Minibinder variants against a DinB family protein

Target, a DinB family protein from Bacteroidota: MNNNEQNNSMELTYLLKHQQDKNLDVISTILANNAFWKIFPPEDVEVLSWKVLIGLGHVVTLRFAVSRLREVNLAIERGAWGAFDTEAYSTYDYLQVWQEKAEK

Starting binder: SLINAAKEAVKAVVDSDGSYEYKAQTLGNLVDFLEHNGVVTNQAALKEMRRLVSAIRFGPLTEAEKKKLFNELADILQEQLEAAEEAARQ

Structure prediction before any mutation:
């Protein structure tokens, strides 16, 4: 895919919340069976941040061409199925905005 | 263009084999992105699309009802993208 032709990028942030009724061994088995670590994120999707909220789950921020939105959401739907309750949000970088406001 | 990329994204979601909850979430993500970028500005349409996303994802609906509401959601978003494209030509 030619990035110049798809230069309309978007950012998406996933919240992957552990299910309270599953222990870590069960979750790990489900993720392995879904091949989560191989299919998510899709190839050539930029990972801007991947953090764990201790006690809650993962927060993962991705950037990719808008045309790949279906592909990216499908990867999480398939990969996280049964292991996490997932939420996805369109986000944008506020750090630079904050820095400009703080400097002025 | 962002409008053309968004139209392609909508078509890809409509044609996909995902659950209606997944498809509605995906269109909702696109709606929020398009509003932020000034592509979709009609507040009544935005409110209705968000209502439809929530109803499909969380409502006590049959699969037939989810399908009907998803088609309405997709139709509204496509209409908004066509309106945005027409406005950009003028």
């Amino acid at each position: 895919m030619n990035n110049n032709e798809q230069n309309n990028s978007m950012e998406l942030t996933y919240l992957l919340k552990h299910q309270q009724d599953k222990n870590l061994d069960v979750i790990s088995t489900i993720l392995a069976n879904n091949a989560f670590w191989k299919i998510f994120p899709p190839e050539d999707v930029e990972v801007l941040s991947w953090k764990v909220l201790i006690g809650l789950g993962h927060v993962v921020t991705l950037r990719f061409a808008v045309s790949r939105l279906r592909e990216v959401n499908l990867a999480i739907e398939r990969g996280a199925w049964g292991a996490f309750d997932t939420e996805a949000y369109s986000t944008y970088d506020y750090l630079q905005v904050w820095q400009e406001k703080a400097e002025k | 263009s962002l409008i053309n990329a968004a139209k392609e994204a909508v078509k890809a979601v409509v044609d996909s084999d995902g659950s209606y909850e997944y498809k509605a979430q995906t269109l909702g993500n696109l709606v929020d992105f398009l509003e932020h970028n000034g592509v979709v500005t009609n507040q009544a349409a935005l409110k209705e699309m968000r209502r439809l996303v929530s109803a499909i994802r969380f409502g006590p609906l049959t699969e037939a009802e989810k399908k009907k509401l998803f088609n309405e959601l997709a139709d509204i978003l496509q209409e908004q993208l066509e309106a945005a494209e027409e406005a950009a030509r003028q």

All structures and binding outcomes described here were computed predictions, not measurements.

Trial 1. The A9Y variant was entered against the starting binder. Predicted verdict: a greatly impaired binder. Ala9, in binder helix 1, had only grazed target Val66, and with tyrosine there the complex could not be modelled reliably. The site probably lacked room for a large ring. The starting binder remained the incumbent.

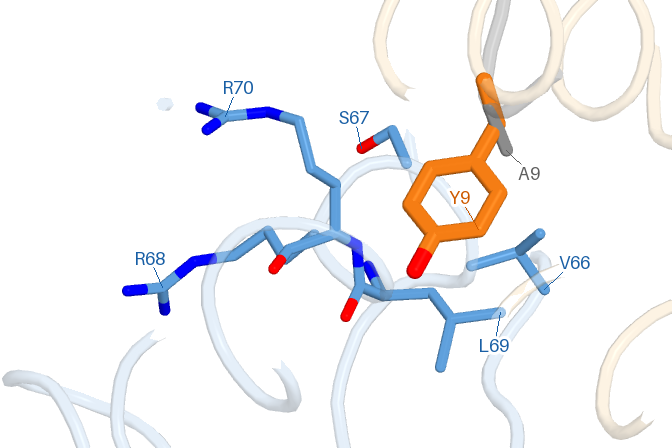
A9Y laid onto the earlier pose near target Val66 to Arg70, with the old side chain gray, the new one orange and target residues blue. Dashes in these pictures mark polar contacts in a single prediction; only those that persist from model to model count as bonds in the text.

Trial 2. N29Y versus the incumbent in predicted binding: a tie. Asn29, in binder helix 2, had lain against target Leu12 and Ala88, with hydrogen bonds to Asn73 and the Ala88 backbone and a backbone hydrogen bond to Ser90. Tyrosine touched Leu12, Asn73 and Ala88 without those bonds, while binder Gln25 gained a hydrogen bond to Asn73. Gains and losses may have cancelled, and the mutation was not kept.

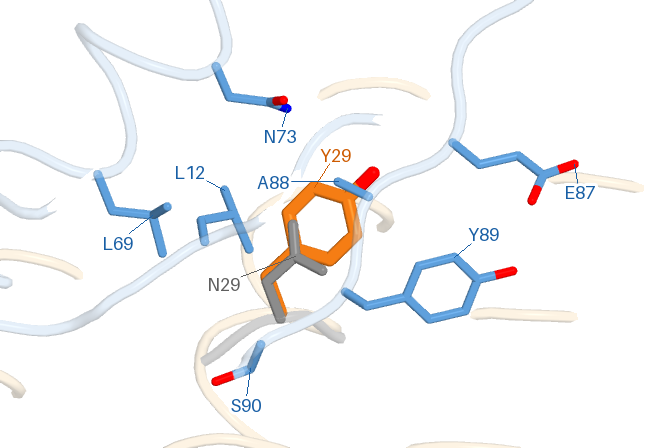
N29Y among target Leu12, Asn73, Ala88 and Ser90.

Trial 3. If the binder took on N29L, its engagement with the target was predicted to be greatly enhanced. Leucine gave up asparagine's hydrogen bonds to target Asn73 and Ala88, but kept the Leu12 and Ala88 packing and the backbone bond to Ser90, and reached Tyr89. Binder Gln25 again bonded to Asn73. Since that had also happened with tyrosine, the likelier cause was leucine's fit to this largely nonpolar patch. The variant became the incumbent.

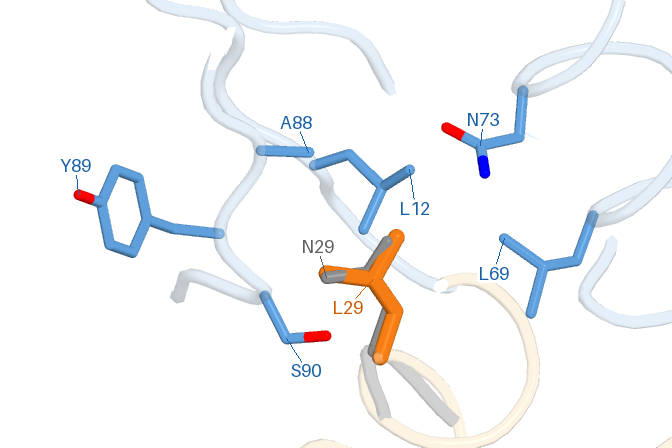
N29L among target Leu12, Ala88, Tyr89 and Ser90.

Trial 4. Once L2I, T26I and L29F were introduced, the modelled interaction weakened sharply, and the set was dropped. Binder Leu2 had contacted target Asn8, Thr26 had touched Leu69 and hydrogen-bonded to Asn73, and Leu29 had occupied the nonpolar patch. No dependable binding arrangement emerged. Isoleucine lacked threonine's hydroxyl and phenylalanine may have fitted poorly, but no single mutation could be blamed.

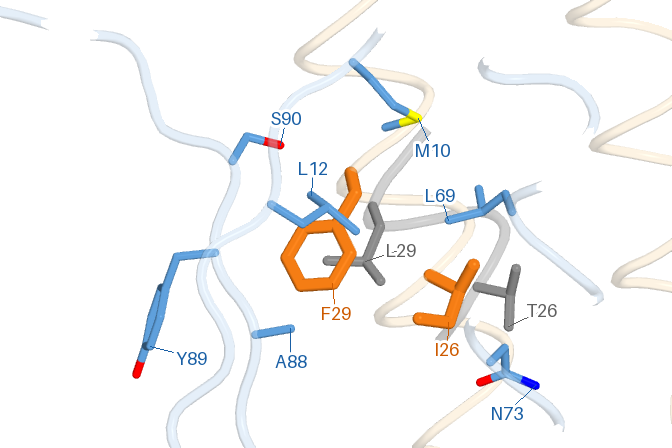
L29F and T26I near target Leu12, Leu69, Asn73 and Tyr89.

Trial 5. The next entry was A12N. Predicted verdict: an equivalent binder. Ala12, in binder helix 1, had rested against target Arg70. Asparagine retained that contact and hydrogen-bonded to the backbone of target Ser67, perhaps only repaying the cost of taking its amide out of water. The incumbent stayed.

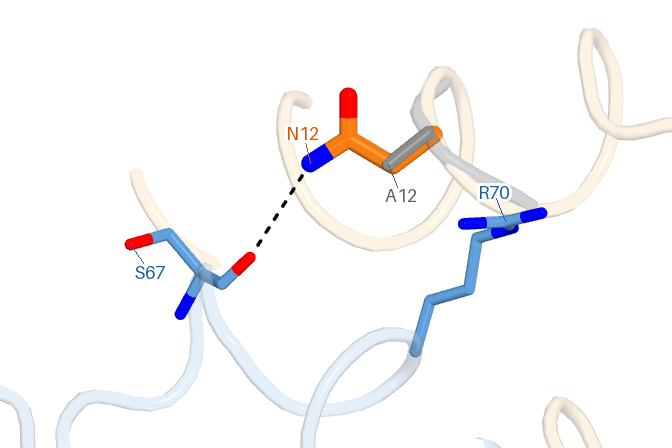
A12N beside target Ser67 and Arg70.

Trial 6. S16D versus the incumbent in computed binding: a tie. Ser16, in a binder loop, had just brushed target Arg70. Aspartate lay against that arginine and formed a salt bridge, while binder Leu2 lost its packing with target Asn8. Water can screen such charge pairs, which may have limited the benefit. The mutation was set aside.

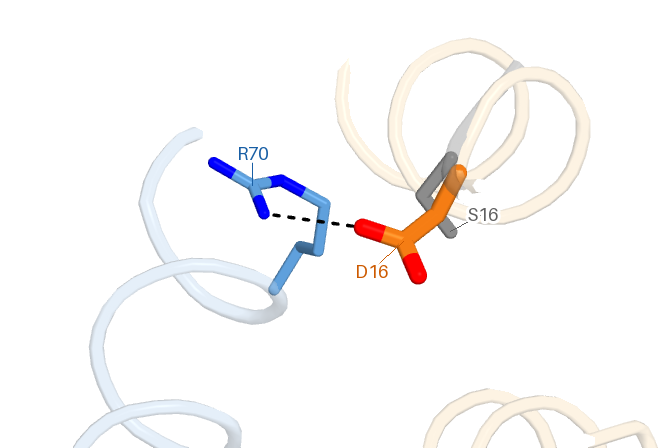
S16D beside target Arg70.

Trial 7. If the binder took on F33L, its engagement was expected to be severely impaired. Phe33, in binder helix 2, had covered target Ser9, Met10 and Val66, whereas leucine no longer reached Ser9. Binder Leu2 and Leu30 lost their packing with target Asn8 and Leu69 respectively, although binder Leu29 picked up Leu69. The branched side chain may have unsettled the wider interface. Phe33 was retained.

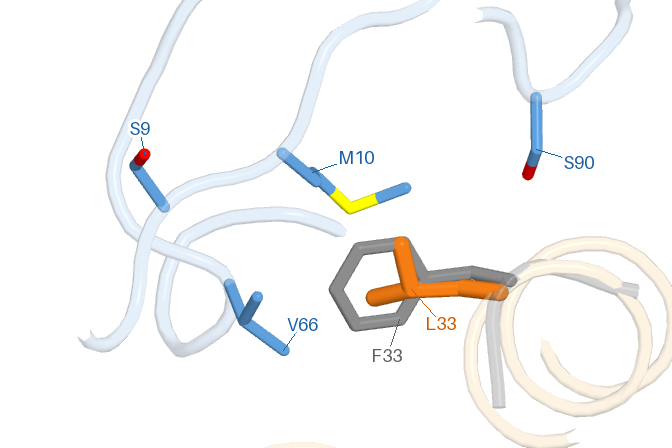
F33L near target Ser9, Met10, Val66 and Ser90.

Trial 8. Once T26E was introduced, the predicted interaction weakened. Thr26, in binder helix 2, had touched target Leu69 and hydrogen-bonded to Asn73. Glutamate instead leaned on Arg70 and Asn73 and formed a salt bridge with Arg70. Binder Ala12 lost contact with Arg70, and binder Tyr22 lost its Arg70 backbone bond and Leu74 packing. The charge pair apparently did not repay this disruption, and Thr26 stayed.

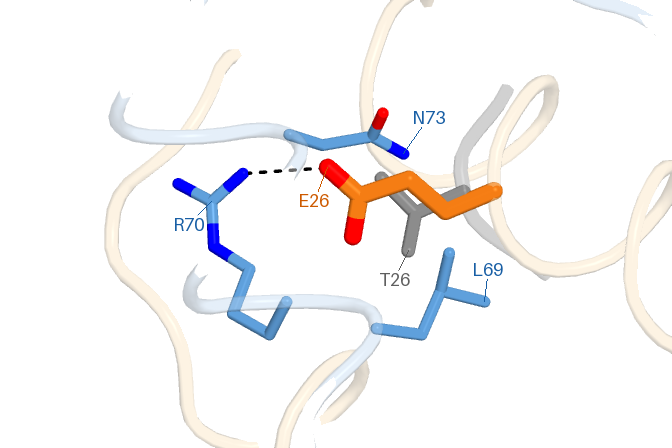
T26E near target Leu69, Arg70 and Asn73.

Trial 9. The Y22F variant was entered. Predicted verdict: an improved binder. Tyr22, in binder helix 2, had lain across target Asn73, Leu74 and Glu77 and hydrogen-bonded to the Arg70 backbone. Phenylalanine kept the packing without the bond. The contacts alone did not explain the gain, though burying the hydroxyl may have cost more than its bond returned. Y22F joined N29L in the incumbent.

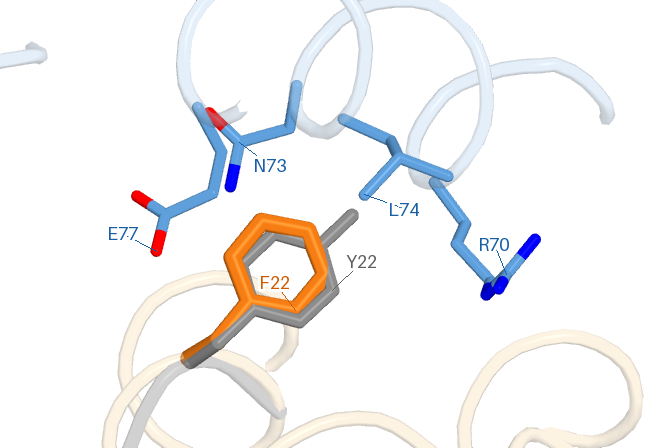
Y22F among target Arg70, Asn73, Leu74 and Glu77.

Trial 10. L2H, A6I and H36Y together versus the incumbent in predicted binding: advantage to the incumbent. In binder helix 1, His2 touched target Asn8 where Leu2 had made a backbone hydrogen bond, and Ile6 skimmed target Val66 as alanine had. In helix 2, Tyr36 kept histidine's contact with target Tyr92. Binder Glu8 lost its contact with target Ser67. The helix 1 losses may have mattered, but the mutations' effects could not be separated.

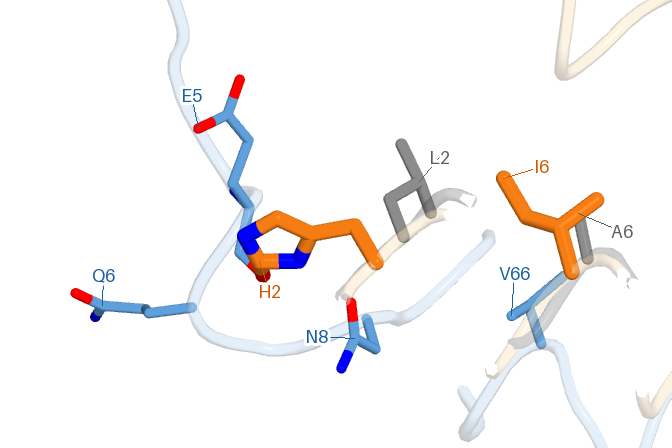
L2H and A6I near target Glu5, Gln6, Asn8 and Val66.

Trial 11. If the binder, now carrying Phe22, took on S16D, its engagement was predicted to be preserved. Here binder Ser16 already touched and hydrogen-bonded to target Arg70. Aspartate kept the contact and substituted a salt bridge, apparently an even exchange. The incumbent was unchanged.

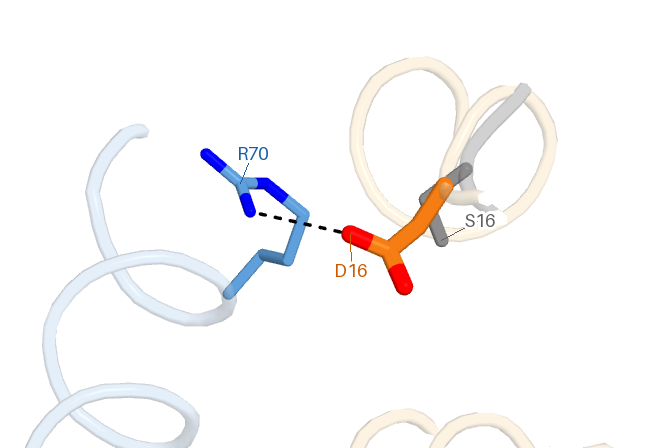
S16D next to target Arg70.

Trial 12. Once A6I, F22L and L29V were introduced, the computed interaction became much weaker, and none was kept. Binder Ala6 had made only marginal contact with target Val66, while Phe22 had covered Asn73, Leu74 and Glu77, and Leu29 had met Leu12, Ala88 and Tyr89. The variant could not be placed with confidence. Smaller side chains at 22 and 29 plausibly left both patches underfilled, though neither mutation was tested alone.

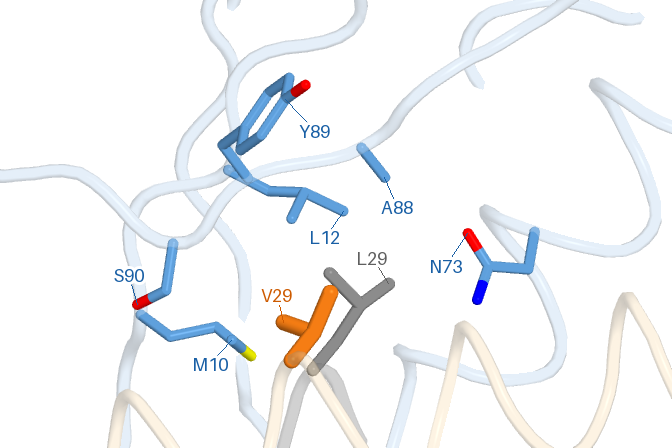
L29V near target Leu12, Ala88, Tyr89 and Ser90.

Trial 13. The next entry was F33P. Predicted verdict: an equivalent binder. Proline touched target Ser90 in place of phenylalanine's Ser9, Met10 and Val66. Binder Ala5 gained target Val66, and binder Leu29 traded target Tyr89 for Leu69. Repacking may have compensated, but the contacts did not explain why proline, which usually disturbs helices, was tolerated when leucine was not. Phe33 stayed.

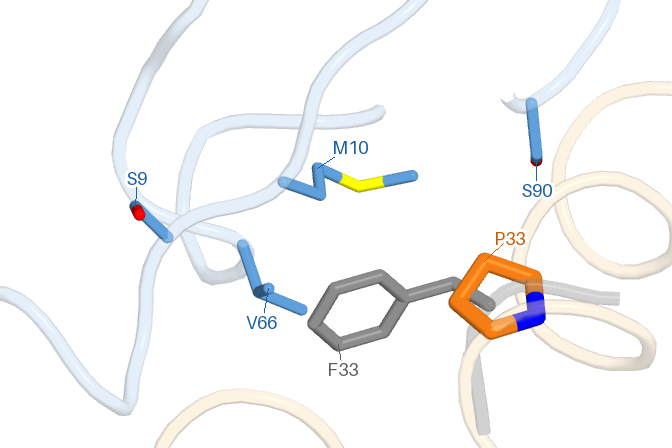
F33P near target Ser9, Met10, Val66 and Ser90.

Trial 14. A12N, S16D and N37E together versus the incumbent in modelled binding: advantage to the variant. Binder Asn12 added a hydrogen bond to the target Ser67 backbone, Asp16 replaced serine's hydrogen bond to Arg70 with a salt bridge, and both still touched Arg70. Position 37, in binder helix 2, had no lasting target contact before or after. A12N and S16D had each tied alone, so small gains may have added up, or Glu37 may have helped indirectly. All three were carried forward.

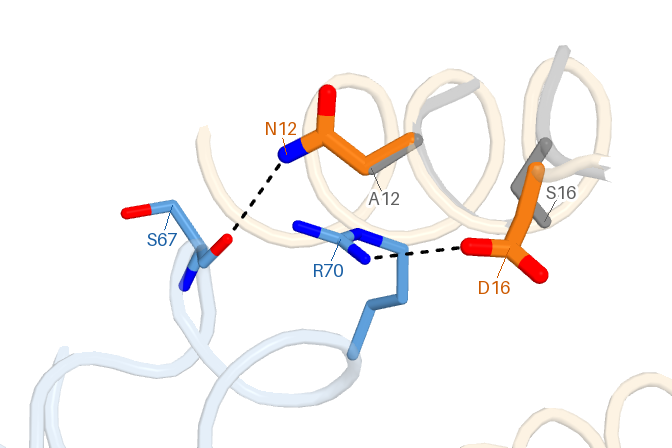
S16D and A12N beside target Ser67 and Arg70.

Trial 15. If the binder took on S19A, R50K and E63D, its engagement was expected to be preserved. These positions, in a loop, helix 3 and helix 4 respectively, made no persistent target contact with either side chain, consistent with the tie. Binder Ser1 gained a backbone hydrogen bond to target Asn8, and Leu2 settled against it, without evident benefit. The incumbent stayed.

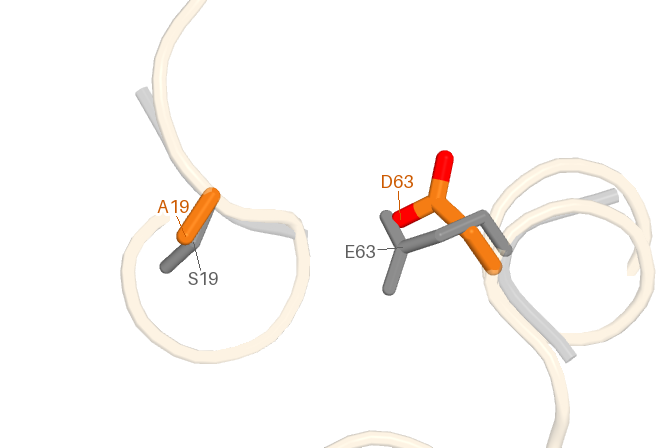
S19A and E63D, with no target residue near enough to draw.

Trial 16. Once V13E, L29W and H36V were introduced, the predicted interaction weakened greatly, and the set was discarded. Val13, in binder helix 1, had contacted target Arg70, Leu29 the nonpolar patch, and His36 target Tyr92. No trustworthy complex was obtained. Tryptophan may have been too bulky, but the new charge at 13 or the loss of histidine's ring could also have contributed.

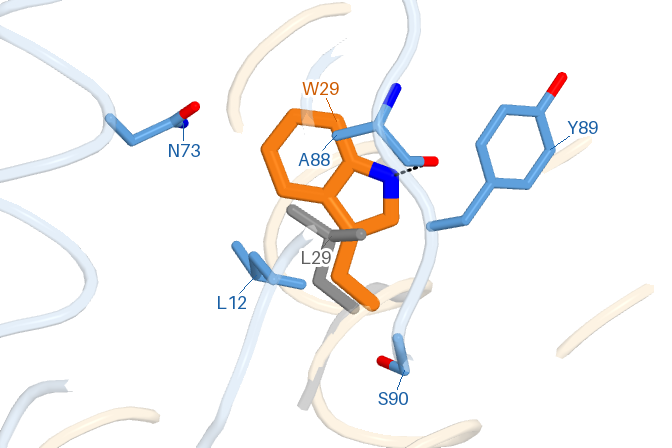
L29W near target Leu12, Asn73, Ala88 and Tyr89.

The best design was the trial 14 variant, which carried A12N, S16D, Y22F, N29L and N37E and ranked far above the start in predicted binding.

Final binder: SLINAAKEAVKNVVDDDGSYEFKAQTLGLLVDFLEHEGVVTNQAALKEMRRLVSAIRFGPLTEAEKKKLFNELADILQEQLEAAEEAARQ

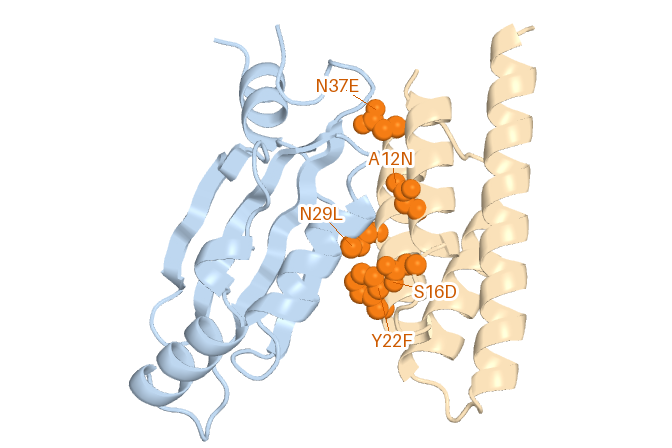
The final complex, with the target pale blue, the binder pale orange and side chains that differ from the start as orange spheres.

For this target, the predictions favored an interface carried by binder helix 2. The clearest preference was leucine at 29, against target Leu12, Ala88 and Tyr89, followed by phenylalanine at 22, over Asn73, Leu74 and Glu77. Small, polar threonine suited 26, beside target Leu69 and Asn73. Phenylalanine at 33 far outranked leucine, although proline matched it. Near target Ser67 and Arg70, binder Asn12 and Asp16 were favored only as a set with Glu37. The predictions argued against a bulky ring at 9, glutamate at 26 despite its salt bridge, and the combinations that replaced Leu29 with phenylalanine, valine or tryptophan.